# Substitutions in a nanobody against a beta-ketoacyl synthase

The target was a beta-ketoacyl synthase from *Cutibacterium avidum*.

Target sequence: MVMTVRARGSKASWKVLAGDQIIGRLDRWITARGMRFYSAIAYHPTTGTPIRLEASSDMSERIELILRAWHDPESYTPHSPW

Starting nanobody, numbered sequentially: QVQLVESGGGLVQPGGSLRLSCVDSRSISRYPFMNWYRQAPGKERELVAALTNAGFWKYADSVKGRFTISRDNAKNTVYLQMRDLKPEDTAVYYCNLENEGDEEDSPWGQGTQVTVSS

Folding the sequences together gives this model.
């Protein structure tokens, strides 16, 4: 699994890869009060549709979750919190 | 200077529900982060839920599956729907709108008291 970083201002971004395939994306956010979390998107393996996943303070947890969603996208059907 | 107004708290029995509201005289859509915190007596203030203007979310483990953060930009309001309330949820709840880490914090509001008691 290979990741690339693009940092811009107070954000950092990663593409998450399995082999040569981009399977998701992570963004690290830092709030004014110092809260850090990683927002995560997995791409649907067939359609490429982005699947938003819950954020976490643990980057490795989000990488693992992206990989799980890549292999089993139906278990991660999006549920809007609004 | 910031006028955040939290409301919707009250006294409720265990297992009950409440919906908290947060209204800001400024537009909530200008802030990348909309959060709910809580503070119980003698304890540190803790994050309960966060929502970004890009539609990402995070919940504290203790409330996951029971609380839902949401927003209504037309009403300039952020919500916290609380279900299956427990005595340990008793706290003053604070709404907070935040910028990214290089920008100045918003001050805290007065909060709204939630009391869960049998």
């Amino acid at each position: 699994m290979v990741m690339t970083v693009r940092a811009r201002g107070s954000k950092a971004s990663w593409k998450v890869l399995a082999g040569d395939q981009i399977i998701g994306r992570l963004d690290r956010w830092i709030t004014a009060r110092g809260m850090r979390f990683y927002s995560a998107i997995a791409y649907h393996p067939t359609t490429g549709t982005p699947i938003r996943l819950e954020a976490s303070s643990d980057m490795s947890e989000r990488i693992e979750l992206i990989l799980r969603a890549w292999h089993d996208p139906e278990s991660y059907t999006p549920h809007s919190p609004w | 200077q910031v006028q955040l107004v939290e409301s919707g708290g009250g006294l409720v029995q265990p297992g009950g529900s409440l919906r908290l509201s947060c209204v800001d005289s400024r537009s909530i859509s200008r802030y990348p982060f909309m959060n709910w915190y809580r503070q119980a007596p003698g304890k540190e203030r803790e994050l309960v839920a966060a929502l970004t203007n890009a539609g990402f979310w995070k919940y504290a483990d203790s409330v996951k599956g029971r609380f839902t953060i949401s927003r209504d930009n037309a009403k300039n309001t952020v919500y916290l729907q609380m279900r299956d309330l427990k005595p340990e949820d008793t706290a003053v709840y604070y709404c907070n709108l935040e910028n990214e880490g290089d920008e100045e914090d918003s001050p805290w509001g007065q909060g709204t008291q939630v009391t869960v008691s049998s």

All structures and effects on binding were computed predictions, not measurements.

## 1. L51F, W57Y, K58F, E98Q

With L51F, W57Y and K58F in CDR2 and E98Q in CDR3, predicted binding appeared diminished. Neither the starting nanobody nor this mutant could be placed reliably on the target, so contacts could not explain the drop. The starting sequence remained the template.

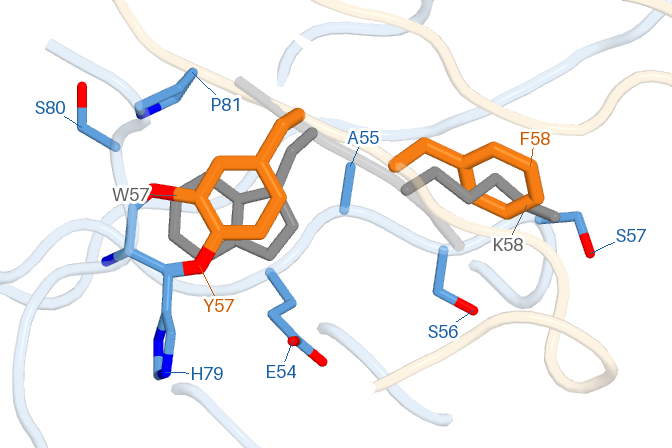
W57Y and K58F near target E54, A55 and P81, with old side chains gray, new ones orange and target residues blue. Throughout, dashed lines are the polar contacts of just the one model drawn; some don't hold up in repeat predictions, and the text doesn't count them.

## 2. L51Y, E98Y, D105F, P107G

Upon L51Y in CDR2 and E98Y, D105F and P107G in CDR3, the complex was predicted to form less readily. Adding aromatic rings and removing acidic groups left the placement just as unresolved, and the substitutions were dropped.

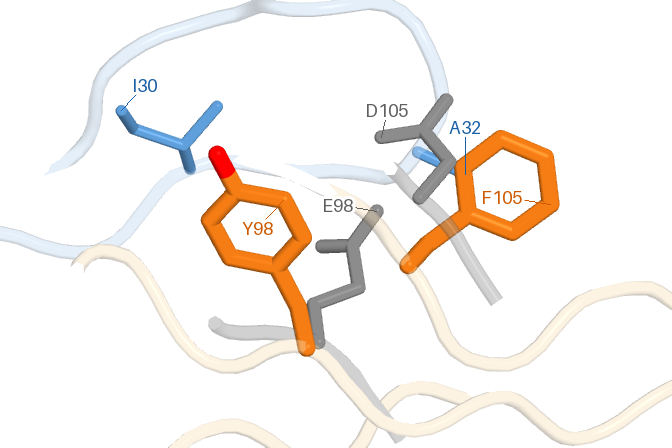
E98Y and D105F near target I30 and A32, with the old nanobody laid onto the new pose.

## 3. D102E, E104M

The model suggested that D102E and E104M, both in CDR3, left binding about the same. The longer E102 only grazed target A32, and M104 found no consistent partner, which may explain the indifference. The template stayed.

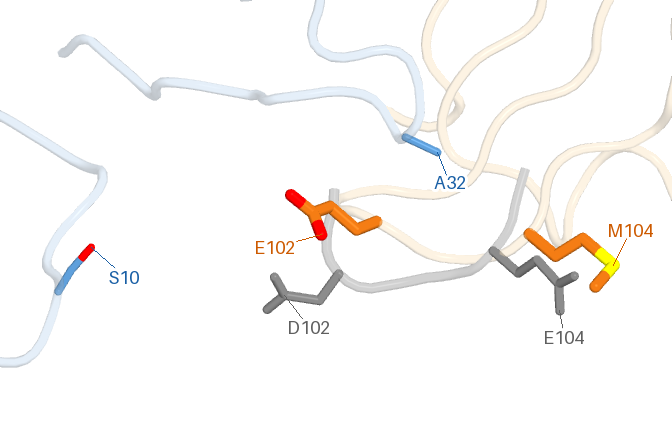
D102E and E104M with target S10 and A32.

## 4. M34V, T52I, K58V, E98D

In the presence of M34V (CDR1), T52I and K58V (CDR2), and E98D (CDR3), predicted binding appeared enhanced. A defined interface emerged. I52 rested against target W29 and F37, and V58 against target F37 and A55, plausibly because compact hydrophobic side chains suit this aromatic patch.

D98 hydrogen-bonded to target T31 and the backbone of target R33, while V34 made no lasting contact. No single substitution could be credited, and all four entered the template.

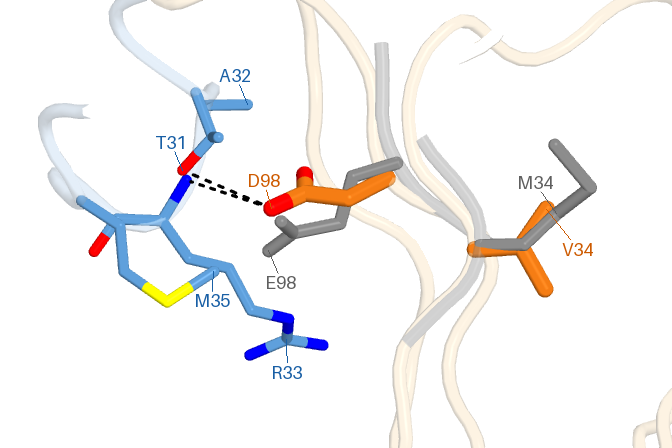
E98D and M34V with target T31, A32, R33 and M35.

## 5. G55Q, Y59N, N99V, D102Y

Upon G55Q and Y59N in CDR2 and N99V and D102Y in CDR3, the modeled complex formed far less readily and lost its defined arrangement. In the template, Y59 and N99 had hydrogen-bonded through their backbones to target E54 and A32, respectively, while G55 and D102 made only glancing contacts. New side chains can keep backbone bonds, so altered loop shape may have been responsible. The mutant was discarded.

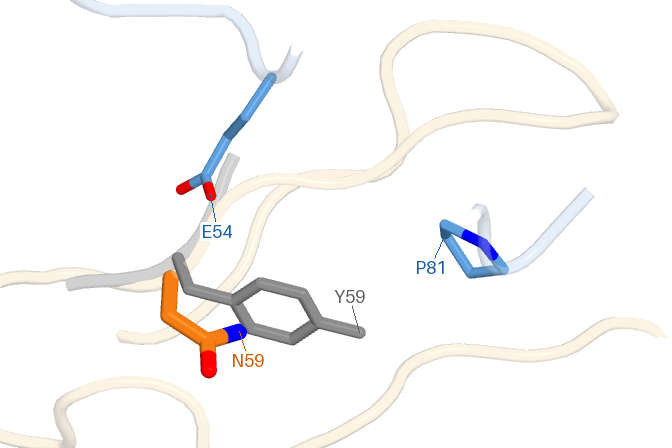
Y59N near target E54 and P81, with the mutant laid onto the template's pose.

## 6. G55S, N96L, G101L, D102E

The model suggested that G55S in CDR2, with N96L, G101L and D102E in CDR3, greatly loosened binding. The nanobody no longer settled in one place. N96 had hydrogen-bonded to target R33, which a leucine side chain cannot do, and G101 had paired backbones with target I30. Replacing two glycines may also have restricted the loops. Nothing was kept.

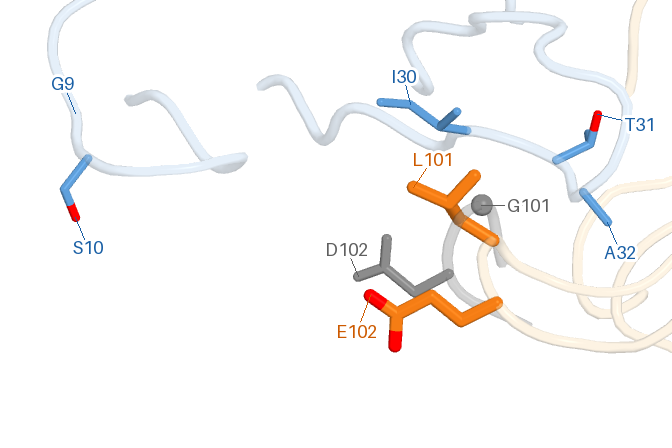
G101L and D102E with target G9, S10, I30 and T31.

## 7. F56L, D105R

With F56L in CDR2 and D105R in CDR3, predicted binding appeared sharply diminished, and the pose became uncertain. F56 had laid its ring against target S39, I41 and R52, a surface leucine might cover less well. D105 had formed a salt bridge with target R33, which arginine would tend to repel. Either could account for the loss, and the template stayed.

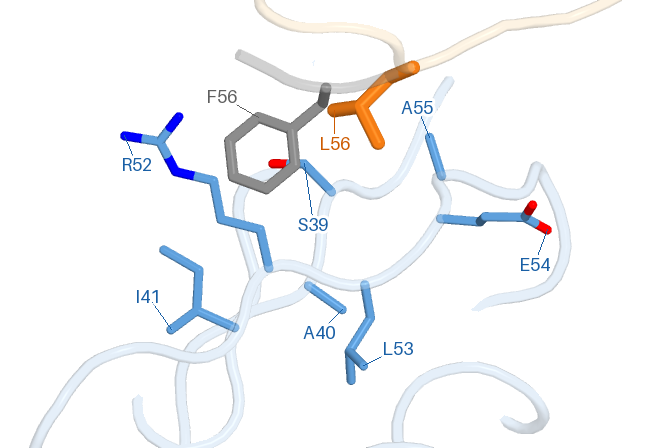
F56L with target S39, I41 and R52.

## 8. G55Q, G101N

Upon G55Q in CDR2 and G101N in CDR3, the complex was predicted to form less readily, with no reliable placement. G55 had brushed target R52 and W82, and G101 had bonded to the backbone of target I30. Glycine permits close approaches and unusual backbone angles, which one or both sites may have needed. Both glycines stayed.

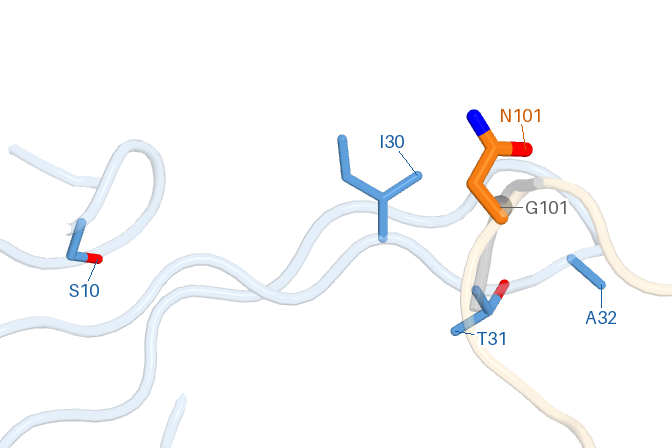
G101N with target S10, I30, T31 and A32.

## 9. N53S, A54G

The model suggested that N53S and A54G, neighbors in CDR2, greatly tightened binding. Before, N53 had only skimmed target W82, while A54 lay against target W29. Now S53 took over the W29 contact, and the backbone of G54 hydrogen-bonded to target R52. The adjacent G55 also gained a backbone bond to target W82.

Smaller residues probably let the loop sit closer and use its main chain. This mutant became the template.

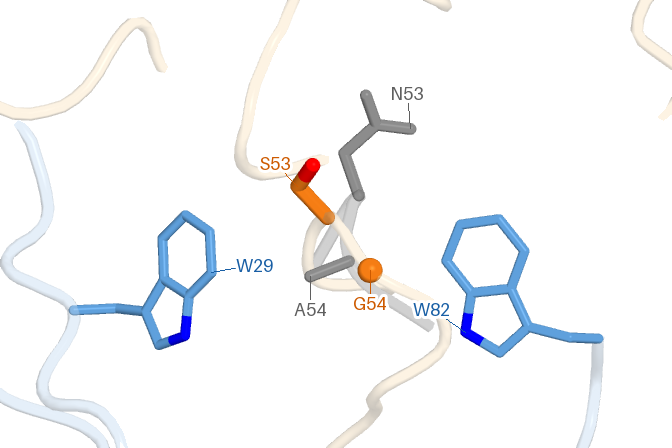
A54G and N53S with target W29 and W82.

## 10. G55Q, V58W, D98L, E100V

In the presence of G55Q and V58W in CDR2 and D98L and E100V in CDR3, predicted binding appeared much weaker, leaving no dependable pose. Tryptophan may have been too large for V58's place against target F37 and A55. Leucine could not reproduce D98's hydrogen bond, which in this template reached the backbone of target A32. The template was retained.

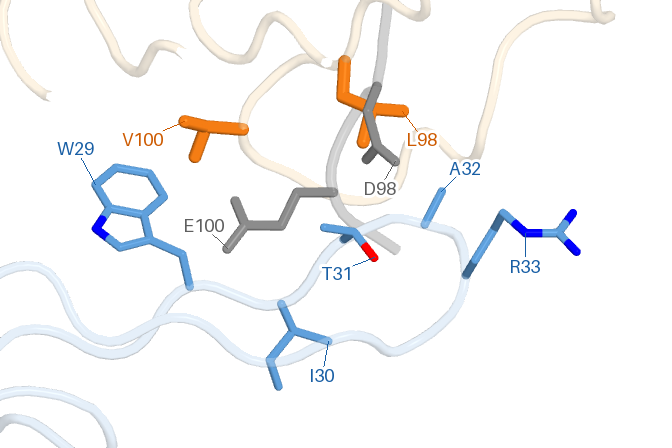
E100V and D98L near target W29 through R33, with the mutant laid onto the template's pose.

## 11. G55K, Y59R, D98N, G101R

Upon G55K and Y59R in CDR2 and D98N and G101R in CDR3, the modeled complex formed far less readily and its geometry was unresolved. G55 and Y59 had made backbone bonds to target W82 and E54, while D98 and G101 sat by target T31 and A32. Every substitution shifted the charge positive, perhaps a poor match near target R33 and R52. None was carried forward.

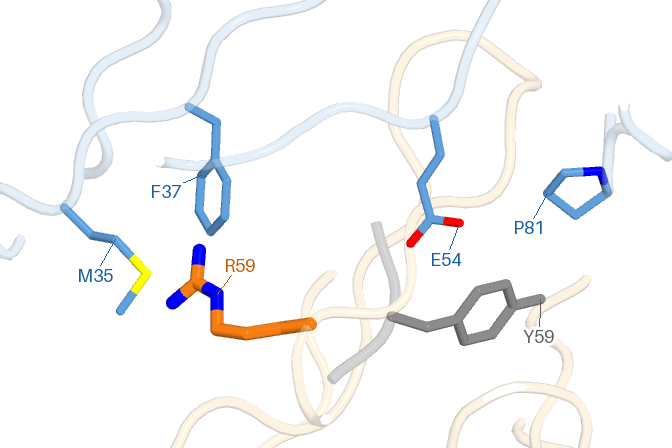
Y59R near target F37, E54 and P81, with the mutant laid onto the template's pose.

## 12. I52T, E103Y

The model suggested that I52T in CDR2 and E103Y in CDR3 loosened binding considerably, and the placement became unreliable. Restoring threonine put a smaller, more polar group where I52 had met target W29. Tyrosine replaced E103's salt bridge to target R33 with a bulky ring. The two effects could not be separated, and the template stayed.

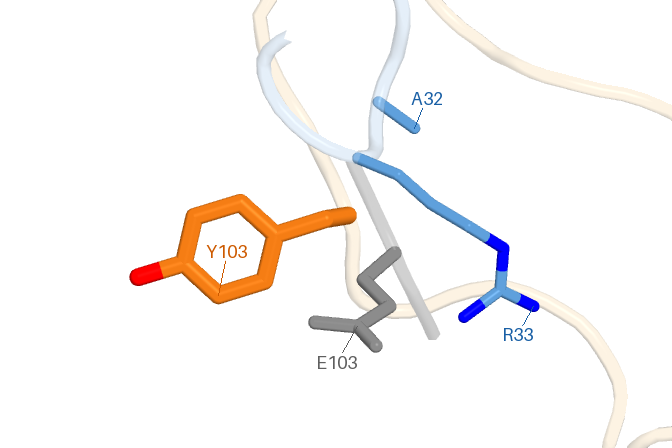
E103Y with target A32 and R33.

## 13. F33Y, L51R, I52T, G101R

With F33Y (CDR1), L51R and I52T (CDR2), and G101R (CDR3), predicted binding appeared greatly diminished, with no settled pose. F33 had nestled against target W29, I30 and T31, L51 against target P81 and W82, and I52 against target W29. Making all three more polar probably undermined their nonpolar contacts. The mutant was set aside.

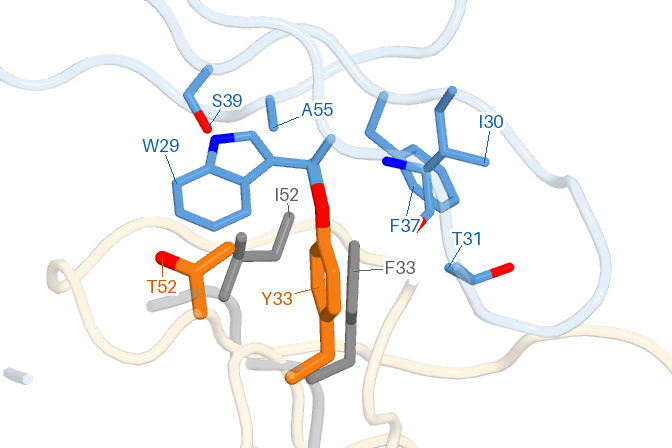
F33Y and I52T with target W29, I30, T31 and F37.

## 14. F33Y, L51I, G55N, G101Y

Upon F33Y (CDR1), L51I and G55N (CDR2), and G101Y (CDR3), the complex was predicted to form far less readily and could not be reliably arranged. The first two were conservative, but an added hydroxyl by target W29 or shifted branching by target P81 and W82 might disturb a close fit. Losing the glycines was an equally plausible cause. The template was unchanged.

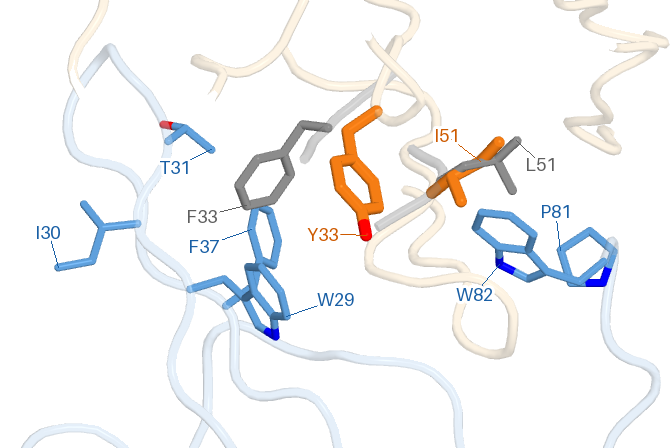
F33Y and L51I near target W29, P81 and W82, with the mutant laid onto the template's pose.

## 15. P32N, E100G, E103P, E104D

The model suggested that P32N in CDR1, with E100G, E103P and E104D in CDR3, tightened binding. N32 leaned on target W29, which proline had only grazed. P103 gave up the glutamate's salt bridge but lay against target A32 and R33, bonding to R33 through its backbone. The unchanged S106 gained a backbone bond to target R33 too.

G100 remained peripheral, and position 104 still had no consistent partner. A reshaped CDR3 may have outweighed the lost charge pair, and all four substitutions joined the template.

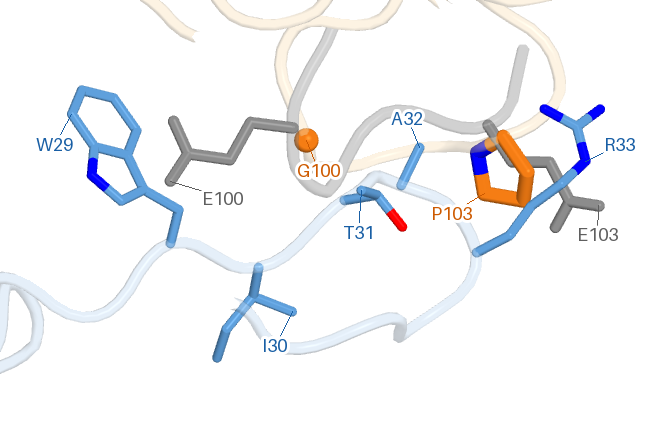
E100G and E103P with target W29 through R33.

## 16. N32I, L51F, V58Y, D98I

In the presence of N32I (CDR1), L51F and V58Y (CDR2), and D98I (CDR3), predicted binding appeared far weaker, and the defined pose disappeared. Rings may have crowded L51's site on target P81 and W82 and V58's on target F37 and A55. Isoleucine also altered the contact with target W29 at position 32 and removed D98's bond to target A32. The template was kept.

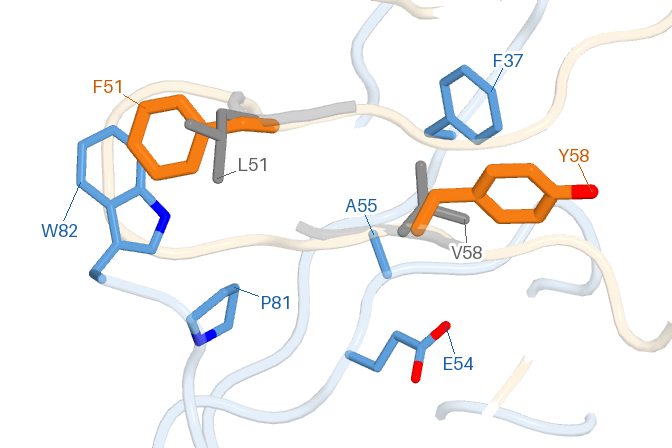
V58Y and L51F near target F37, A55, P81 and W82, with the mutant laid onto the template's pose.

## What the predictions favor

Mutant 15 was the best design, with a confidently modeled interface and far better predicted binding than the start. It combined the substitutions of mutants 4, 9 and 15.

Final sequence: QVQLVESGGGLVQPGGSLRLSCVDSRSISRYNFVNWYRQAPGKERELVAALISGGFWVYADSVKGRFTISRDNAKNTVYLQMRDLKPEDTAVYYCNLDNGGDPDDSPWGQGTQVTVSS

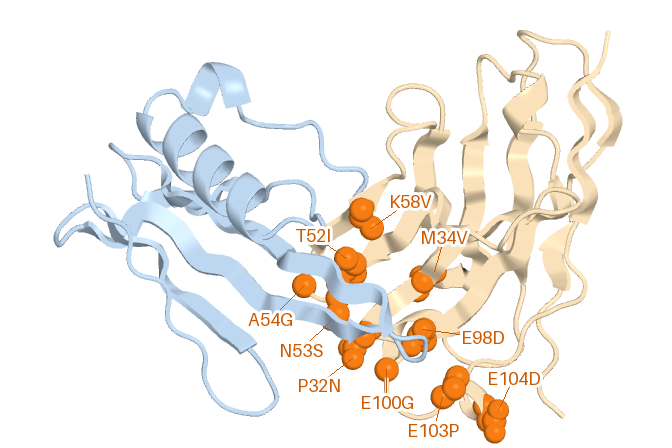
The final complex, with the target pale blue, the nanobody pale orange and side chains that differ from the start as orange spheres.

Substitutions always came in groups, so preferences at single positions are inferences.

The predictions favored a closely fitted hydrophobic center. Nanobody F33, I52 and V58 covered the patch around target W29 and F37, with N32 also against W29, and L51 met target P81 and W82. The aromatic F56 lay on target S39, I41 and R52, and W57 spanned target R52 to E54 and the C-terminal loop. In the framework, Y37 and L47 met target M35, and K64 formed a salt bridge with target E54.

They also favored small residues at nanobody positions 53 to 55, within a CDR2 whose backbone bonded to target R52, E54, A55 and W82. Around target T31 to R33, they favored a short acidic side chain at nanobody position 98 and backbone bonds from P103 and S106.

Every mutant that replaced nanobody G55, G101 or L51, put a ring at 58, exchanged D98, or added lysine or arginine was predicted to bind worse. Those are the changes to avoid.